The target is the putative acyl carrier protein AcpP from Magnetospira sp.

Target sequence: MSQETMETEVRHLLAAIIDTDAAALTPEAAINSFPGWDSFAHMNIMMMLNETFQVPIDETTIIRCTSLSGILEMLKT

Starting nanobody, numbered sequentially along the chain: QVQLVESGGGLVQAGGSLRLSCTASGYSISPFILAWYRQAPGKERELVAAINTRGATLYADSVKGRFTISRDNTKNTVSLQMDSLKPEDTAVYYCNAFRYPRAEYKLERFWGQGTQVTVSS

The two are predicted to dock like this:
């Protein structure tokens, strides 16, 4: 999957979970600062990142994936 | 549409165990991420445990090591084994199913009606 396609998928996934427009998500969009991105939404995000991209769910990834930029950096590796 | 029915709630003494079950009707649970949430009176609903289609699990810190979520796609059931129960586990427990069909960019989400769990000291 290309980097551009992956970023598009991540933006749409996040937008659906937190009920916002994909275009509104800047790289700095983050848990507890972006509207709708609370602990409830973050659990759903982590489960979907595991489902879609096989991101492991552990204490490290939960913290690293707390922003759009953090998620995209995780997926590069 | 998916209908979720919880069972197995009740009254139990502190230190005891209880097993909750949630059975879906009308649809298969196979494509869904499954979860248990709980809500005590006057509190916000909170995640207890979740399990996705790959078998990956996530637990609230307050229940780690005490609760175990499992799914049985053959029986169309998600379960929550609750051990070492505490009075603070008293709540209505809700079954939840959701999925994200990538082509649609929209979540599908369903809730059960809830089952009461009461833990006495």
């Amino acid at each position: 999957m290309s980097q551009e396609t992956m970023e598009t998928e991540v933006r749409h996934l996040l937008a659906a979970i937190i009920d916002t427009d994909a275009a509104a998500l800047t790289p700095e969009a983050a848990i507890n600062s972006f509207p709708g991105w609370d602990s409830f939404a973050h659990m759903n995000i982590m489960m979907m990142l595991n489902e879609t991209f096989q991101v492991p769910i552990d204490e490290t990834t939960i913290i690293r994936c707390t922003s759009l930029s953090g998620i995209l950096e995780m997926l590069k590796t | 549409q998916v209908q979720l029915v919880e069972s197995g709630g009740g009254l139990v003494q502190a230190g005891g165990s209880l097993r909750l079950s949630c059975t879906a009707s009308g649809y298969s649970i196979s494509p869904f991420i499954l979860a248990w949430y709980r809500q005590a009176p006057g509190k916000e609903r909170e995640l207890v445990a979740a399990i996705n289609t790959r078998g990956a699990t996530l637990y609230a810190d307050s229940v780690k090591g005490r609760f175990t979520i499992s799914r049985d796609n053959t029986k169309n059931t998600v379960s929550l084994q609750m051990d070492s129960l505490k009075p603070e586990d008293t709540a209505v427990y809700y079954c939840n199913a959701f999925r994200y069909p990538r082509a649609e960019y929209k979540l599908e989400r369903f809730w059960g009606q809830g089952t009461q769990v009461t833990v006495s000291s």

All structures and effects on binding described here are computed predictions, not measurements.

Round 1 introduces Asn52Gln+Arg109Val into the starting nanobody, the initial parent. Asn52, in CDR2, packs against target Met47 and hydrogen-bonds to target Asn50, while Arg109, in CDR3, grazes target Phe40 and Asn44. Incorporating the pair is predicted to reduce affinity, so the parent stays. Gln52 keeps the hydrogen bond but leaves Met47, as do binder Ala50 and Leu58, and Val109 makes no steady contact. The longer side chain at 52 may push CDR2 off this methionine.

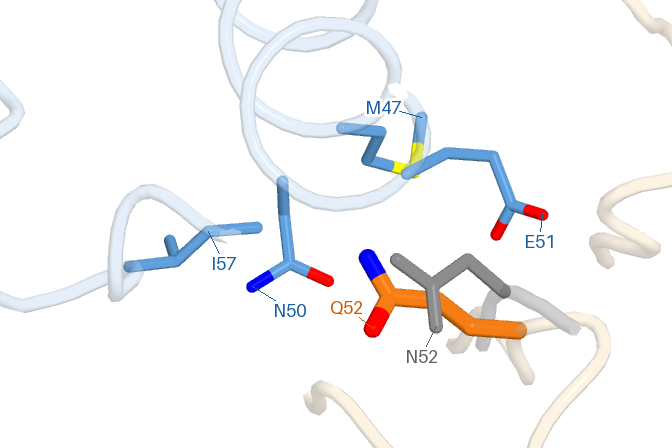
Asn52Gln beside target Met47, Asn50, Glu51 and Ile57, with the old side chain gray, the new one orange and target residues blue. In every panel, a dashed line is a polar contact in that particular model; a bond that most other predictions lack is treated as absent in the text.

Round 2 tests Phe98Gln+Arg102Pro in CDR3. Phe98 rests against target Asn44 and Met48, and Arg102 forms a salt bridge with target Glu9 and touches target Thr52. With these mutations, the parent is expected to be roughly matched as a binder, and it is retained. Gln98 hydrogen-bonds to Asn44, while Pro102 only brushes Glu9. Either the new bond offsets the losses, or the ring and salt bridge contribute little.

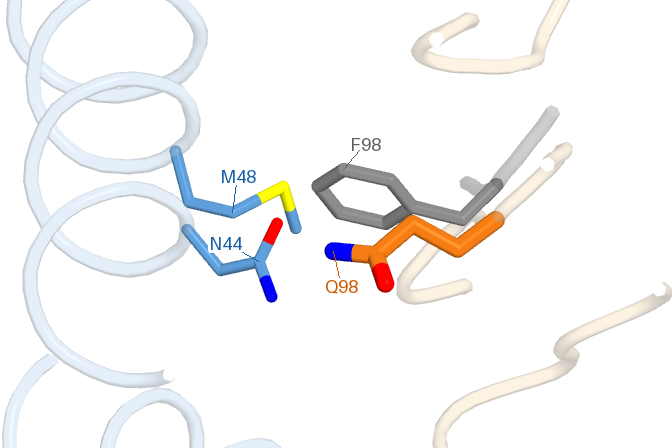
Phe98Gln with target Asn44 and Met48.

Round 3 makes Asn52Phe+Thr53Asn in CDR2. Asn52 contacts target Met47 and Asn50, and Thr53 lies against target Glu51, hydrogen-bonding through both backbone and side chain. The predicted effect on binding, judged against the parent, is a reduction. The variant cannot be placed reliably on the target. A bulky ring may crowd the helix, or asparagine may fail to reproduce threonine's fit to Glu51.

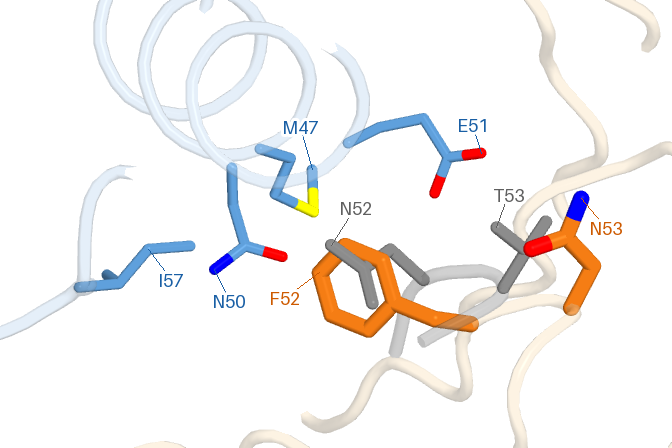
Asn52Phe+Thr53Asn with target Met47, Asn50, Glu51 and Ile57.

Round 4 tries Thr57Tyr+Tyr105Gln. Binder Thr57 only skims target Ile57, and Tyr105, in CDR3, leans on target His12. The model suggests that the pair leaves affinity about where it was, and neither mutation is kept. Tyr57 stays peripheral, while Gln105 touches His12 and adds a hydrogen bond to it. Binder Leu107 loses target Ile17. A polar side chain can apparently stand in for the ring at 105.

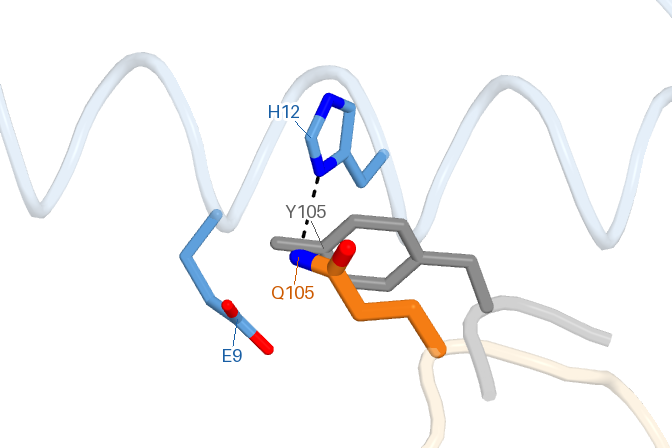
Tyr105Gln with target Glu9 and His12.

Round 5 introduces Arg54Tyr+Tyr100Thr. Arg54, in CDR2, hydrogen-bonds to the backbone and side chain of target Asn50 and touches target Gln54. Tyr100, in CDR3, bonds to the backbone of target His12 and Leu13 and packs against Leu13, Ala16 and Met48. Incorporating both is predicted to lower affinity, and no dependable pose emerges. Threonine is probably too short to bridge the target helices as tyrosine does, although the loss of Arg54 may also count.

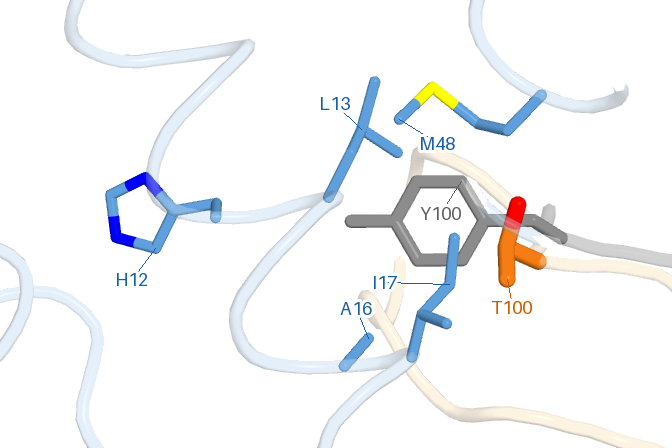
Tyr100Thr with target His12, Leu13, Ala16, Ile17 and Met48.

Round 6 tests Thr53Gly+Leu58Lys in CDR2. Thr53 holds target Glu51, and Leu58 covers target Met43, Met47 and Ile57. If both go ahead, the parent is expected to be the better binder by far. The variant's placement is uncertain. Glycine removes the hydroxyl that suits Glu51 and lysine brings charge onto a hydrophobic patch, so either could be responsible.

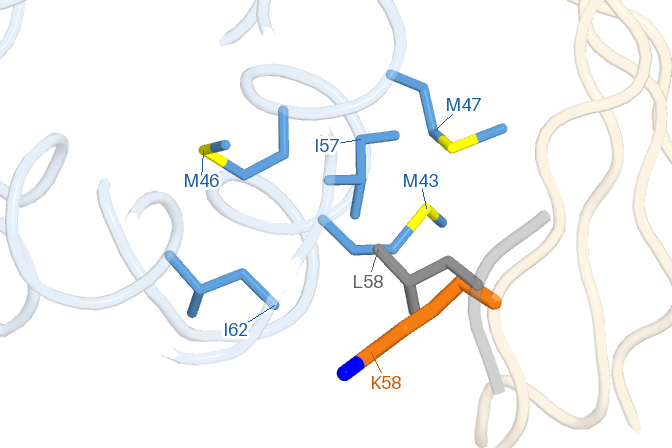
Leu58Lys with target Met43, Met46, Met47, Ile57 and Ile62.

Round 7 makes Thr53Glu+Arg102Gln, replacing the binder's partners for target Glu51 and Glu9, respectively. The computed effect on binding is a large reduction from the parent, with no trustworthy pose. Since the salt bridge was lost without a clear penalty in round 2, the likelier cause is repulsion between the new Glu53 and target Glu51.

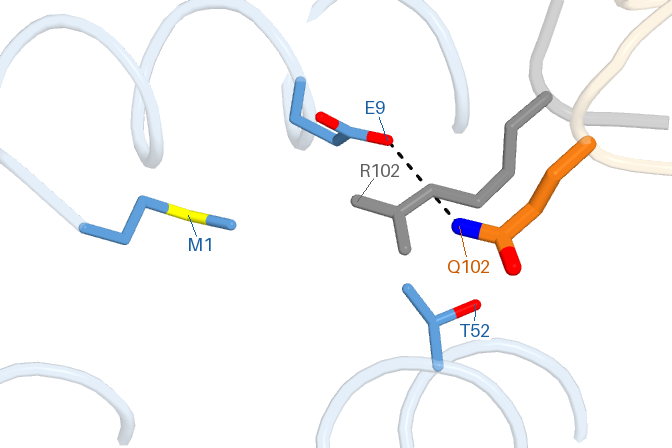
Arg102Gln with target Met1, Glu9 and Thr52.

Round 8 tries Arg54Lys+Arg109Met. Arg54 engages target Asn50 and Gln54, while Arg109 lies at the fringe near target Phe40 and Asn44. The model suggests that affinity ends up lower than the parent's. Lys54 bonds to the backbone of target Glu51 instead of Asn50, and Met109 scarcely reaches Asn44. Preserving the charge at 54 does not preserve its contacts, but Arg109, also replaced in round 1, may matter more than its light contact implies.

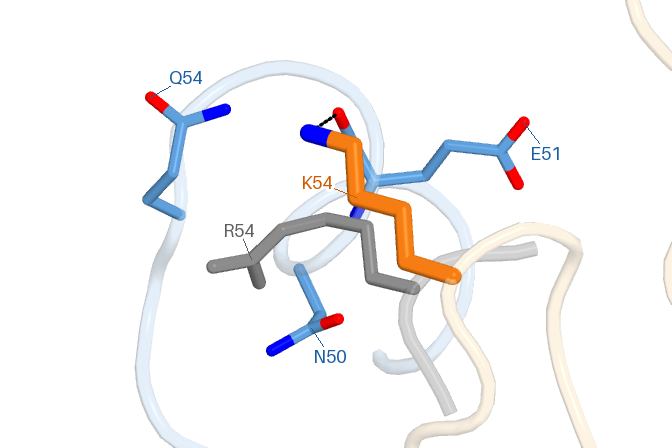
Arg54Lys with target Asn50, Glu51 and Gln54.

Round 9 introduces Arg54Leu+Tyr105Pro, removing the side chains that bond to target Asn50 and lean on target His12. Incorporating them is predicted to make little difference to affinity, and the parent stays. Leu54 packs against target Glu51, Pro105 has no persistent contact, and binder Leu107 leaves target Ile17. Packing at 54 may substitute for hydrogen bonding, so arginine does not appear indispensable.

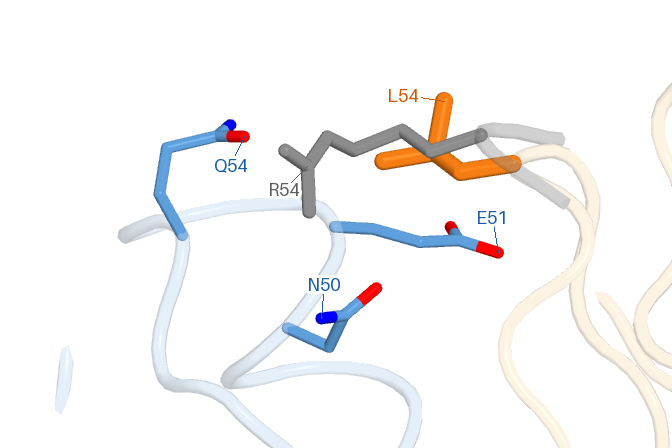
Arg54Leu with target Asn50, Glu51 and Gln54.

Round 10 tests Asn52Tyr+Phe98Met. Asn52 contacts target Met47 and Asn50, and Phe98 contacts target Asn44 and Met48. With these mutations, the parent is expected to remain the better binder. Tyr52 spreads over target Met47, Asn50 and Ile57, and Met98 adds Met47 to the old contacts. However, Asn50 loses hydrogen bonds from binder positions 52 and 54, and binder Ala50 leaves Met47. Bulk at 52 again seems to displace its neighbors.

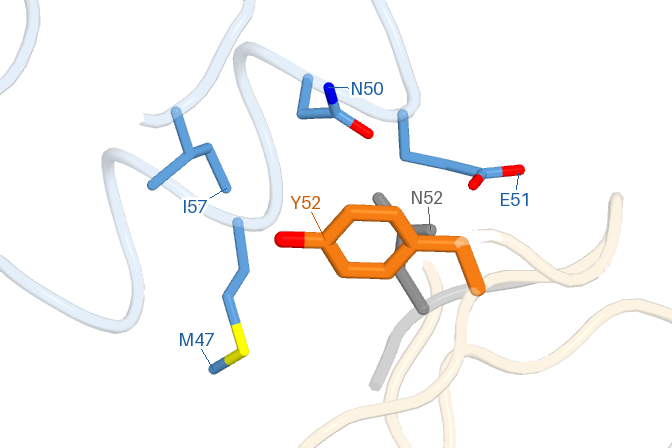
Asn52Tyr with target Met47, Asn50, Glu51 and Ile57.

Round 11 makes Arg54Ser+Tyr105Val, where the parent touches target Asn50 and Gln54 through CDR2 and target His12 through CDR3. The predicted effect on binding is a large reduction, and the pose is unresolved. Leucine and proline were tolerated at these same positions, so the lost contacts alone do not explain it. Serine may be too small to offer leucine's compensating packing.

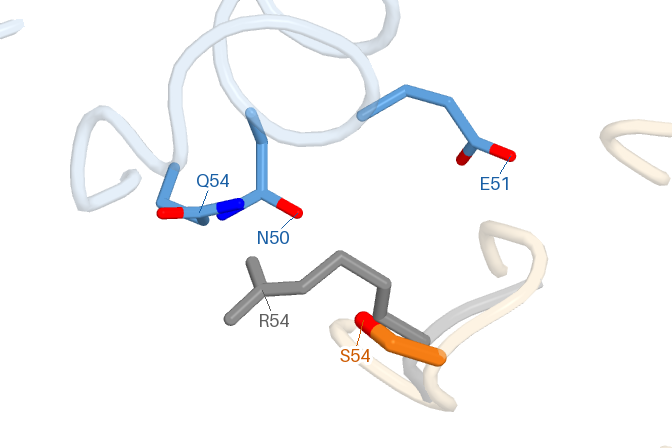
Arg54Ser, laid onto the parent's pose, with target Asn50, Glu51 and Gln54.

Round 12 tries Ile33Lys+Asn52Gln. Ile33, in CDR1, sits on target Met47 and Met48, and Asn52 meets target Met47 and Asn50. The model suggests that affinity falls far below the parent's, and it finds no convincing pose. Gln52 still allowed a pose in round 1, which points to the cost of placing a charged lysine against the methionines.

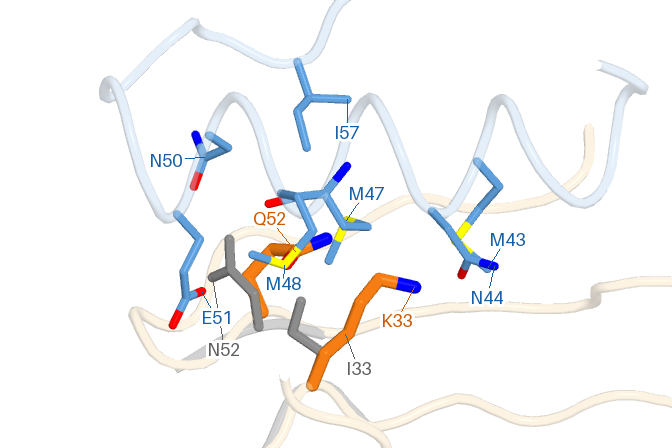
Ile33Lys+Asn52Gln, laid onto the parent's pose, with target Met47, Met48, Asn50 and Glu51.

Round 13 introduces Ile33Met+Ile51Val. Ile33 packs against target Met47 and Met48, while binder Ile51 only grazes Met47. Incorporating the pair is predicted to leave affinity essentially unaltered, and it is not adopted. Met33 keeps Met47 but not Met48, Val51 remains marginal, and binder Ala50 loses Met47. Position 33 seems to accept another shape provided it stays hydrophobic.

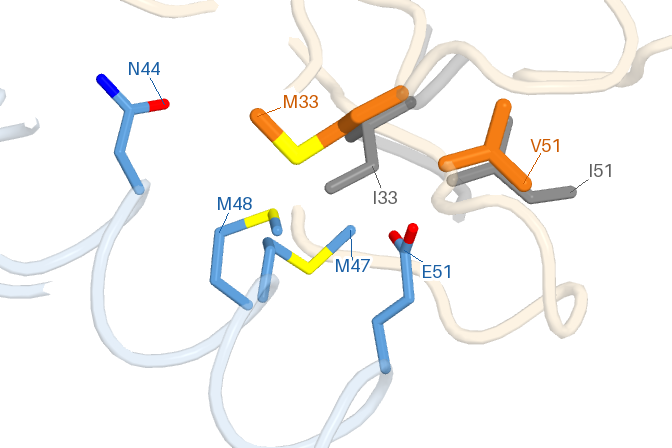
Ile33Met+Ile51Val with target Asn44, Met47, Met48 and Glu51.

Round 14 tests Phe98Lys+Tyr105Arg in CDR3, replacing the rings that rest on target Asn44 and Met48 and on target His12. If both go ahead, the parent is expected to be outperformed, and the variant becomes the new parent. Lys98 packs against Met48, and Arg105 both touches and hydrogen-bonds to His12. Framework Glu46 and Leu47 gain contact with target Phe40, though binder Ala50 and Leu107 lose their packing. Gln105 bonded to His12 without a gain, so added positive charge facing an acidic target may be what helps.

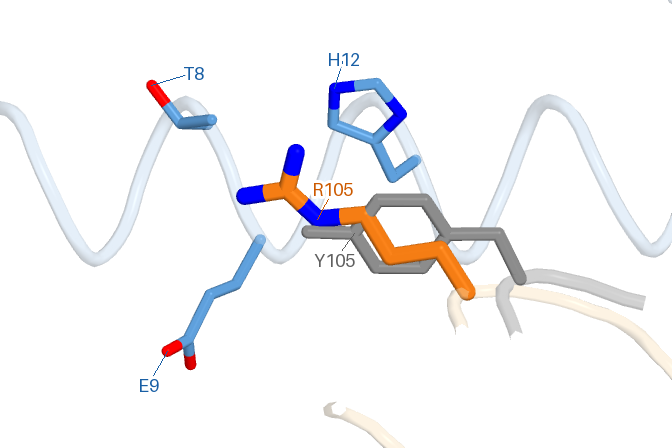
Tyr105Arg with target Thr8, Glu9 and His12.

Round 15 makes Asn52Thr+Arg105Gly in this parent. Asn52 contacts target Met47 and Asn50, and Arg105 holds target His12. The predicted effect on binding is a reduction, so the parent stays. Thr52 packs against Met47 and Asn50 without the hydrogen bond, Gly105 makes no lasting contact, and binder Leu58 leaves target Ile57. Losing the charge and the His12 contact at 105 is a plausible cause.

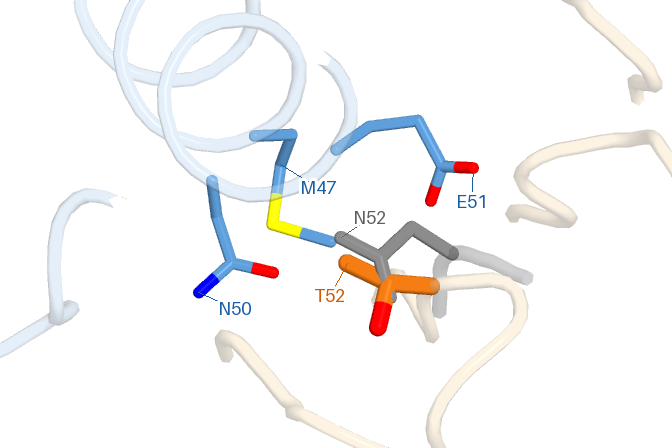
Asn52Thr with target Met47, Asn50 and Glu51.

Round 16 tries Ile33Val+Asn52Thr. In the parent, Ile33 touches target Met47, Met48 and Glu51, and Asn52 touches target Met47 and Asn50. The model suggests that affinity is higher than before, and both mutations are carried forward. Val33 keeps isoleucine's contacts, while Thr52 only brushes the helix. Binder Ala50 regains Met47, Arg54 bonds to the Glu51 backbone, and Leu107 regains target Ile17, although framework Glu46 and Leu47 leave Phe40. The smaller side chains may let the loops settle closer. This also makes Gly105 the likelier liability in round 15.

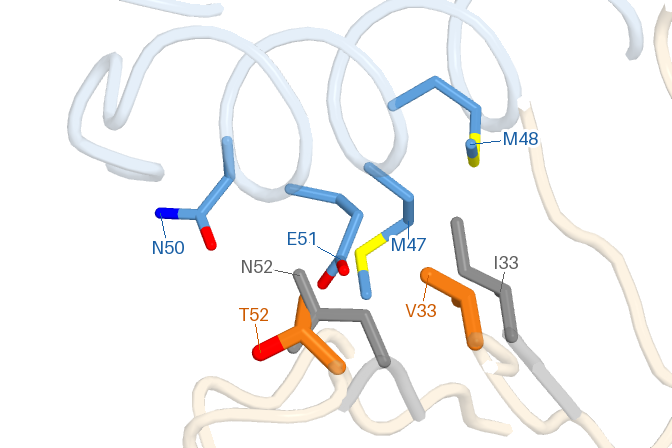
Ile33Val+Asn52Thr with target Met47, Met48, Asn50 and Glu51.

Round 17 introduces Ala103Gly+Arg105Tyr in CDR3. Ala103 has no stable contact, and Arg105 bonds to target His12. Incorporating them is predicted to reduce affinity, and the parent is retained. The Gly103 backbone bonds to target Glu9 and Tyr105 covers target Thr8, Glu9 and His12, but binder Tyr100 slips off target Ala16 and Arg54 stops packing against Glu51. The new contacts may not repay the lost charge or a more flexible loop.

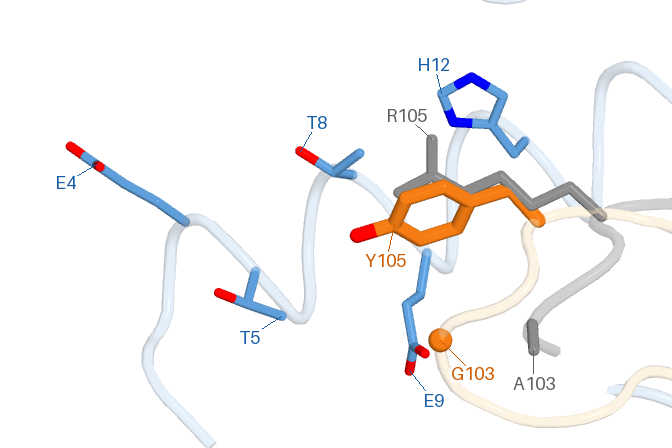
Ala103Gly+Arg105Tyr with target Glu4, Thr5, Thr8, Glu9 and His12.

Round 18 tests Ala56Val+Lys98Asp. Ala56, in CDR2, skims target Met47 and Asn50, and Lys98 now only grazes target Asn44. With these mutations, the parent is expected to be about matched, and it stays. Val56 packs against Asn50, and Asp98 and binder Arg109 hydrogen-bond to Asn44, while Leu107 loses target Ile17. Tolerance of this charge reversal suggests that any benefit of positive charge lies more at 105 than at 98.

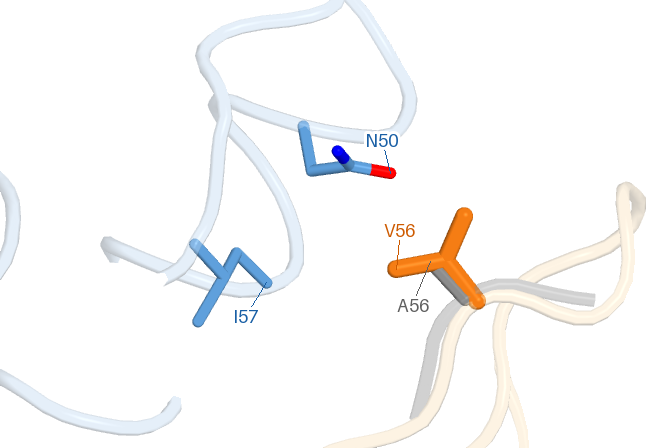
Ala56Val with target Asn50 and Ile57.

The best design overall is that of round 16, Ile33Val+Asn52Thr+Phe98Lys+Tyr105Arg. It is predicted to bind far better than the starting nanobody, with moderate confidence in the modelled interface.

Final sequence: QVQLVESGGGLVQAGGSLRLSCTASGYSISPFVLAWYRQAPGKERELVAAITTRGATLYADSVKGRFTISRDNTKNTVSLQMDSLKPEDTAVYYCNAKRYPRAERKLERFWGQGTQVTVSS

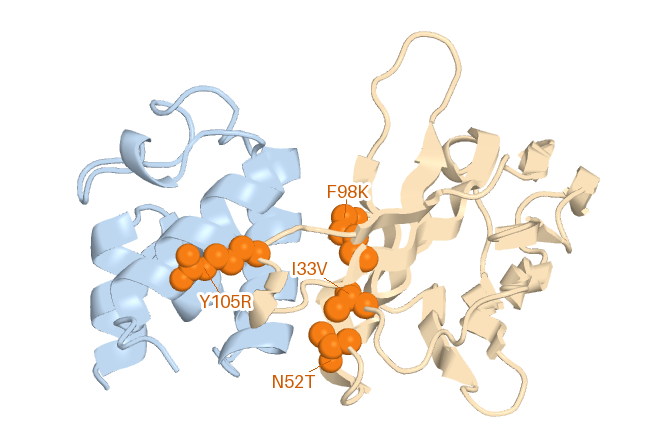
The final complex, with the target pale blue, the binder pale orange and side chains that differ from the start as orange spheres.

The predictions favor a binder that covers the target's Met43, Met47 and Met48 with aliphatic side chains, here Val33, Leu47, Ala50 and Leu58, while framework Tyr37 meets target Phe40 and Asn44. In CDR2 they favor a compact residue at 52, threonine at 53 to hold target Glu51, and a side chain at 54 that bonds to target Asn50 or packs against Glu51, as arginine does. In CDR3, Tyr100 and Leu107 cover target Leu13, Ala16 and Ile17, and arginine is preferred at 105 beside target His12. Position 98 and the salt bridge from Arg102 to target Glu9 appear more negotiable.

Because mutations came in pairs, individual assignments remain inferences. With that caveat, the predictions disfavor lysine at 33 or 58, residues larger than asparagine at 52, shortening Tyr100, and replacing Thr53, especially with an acid facing target Glu51.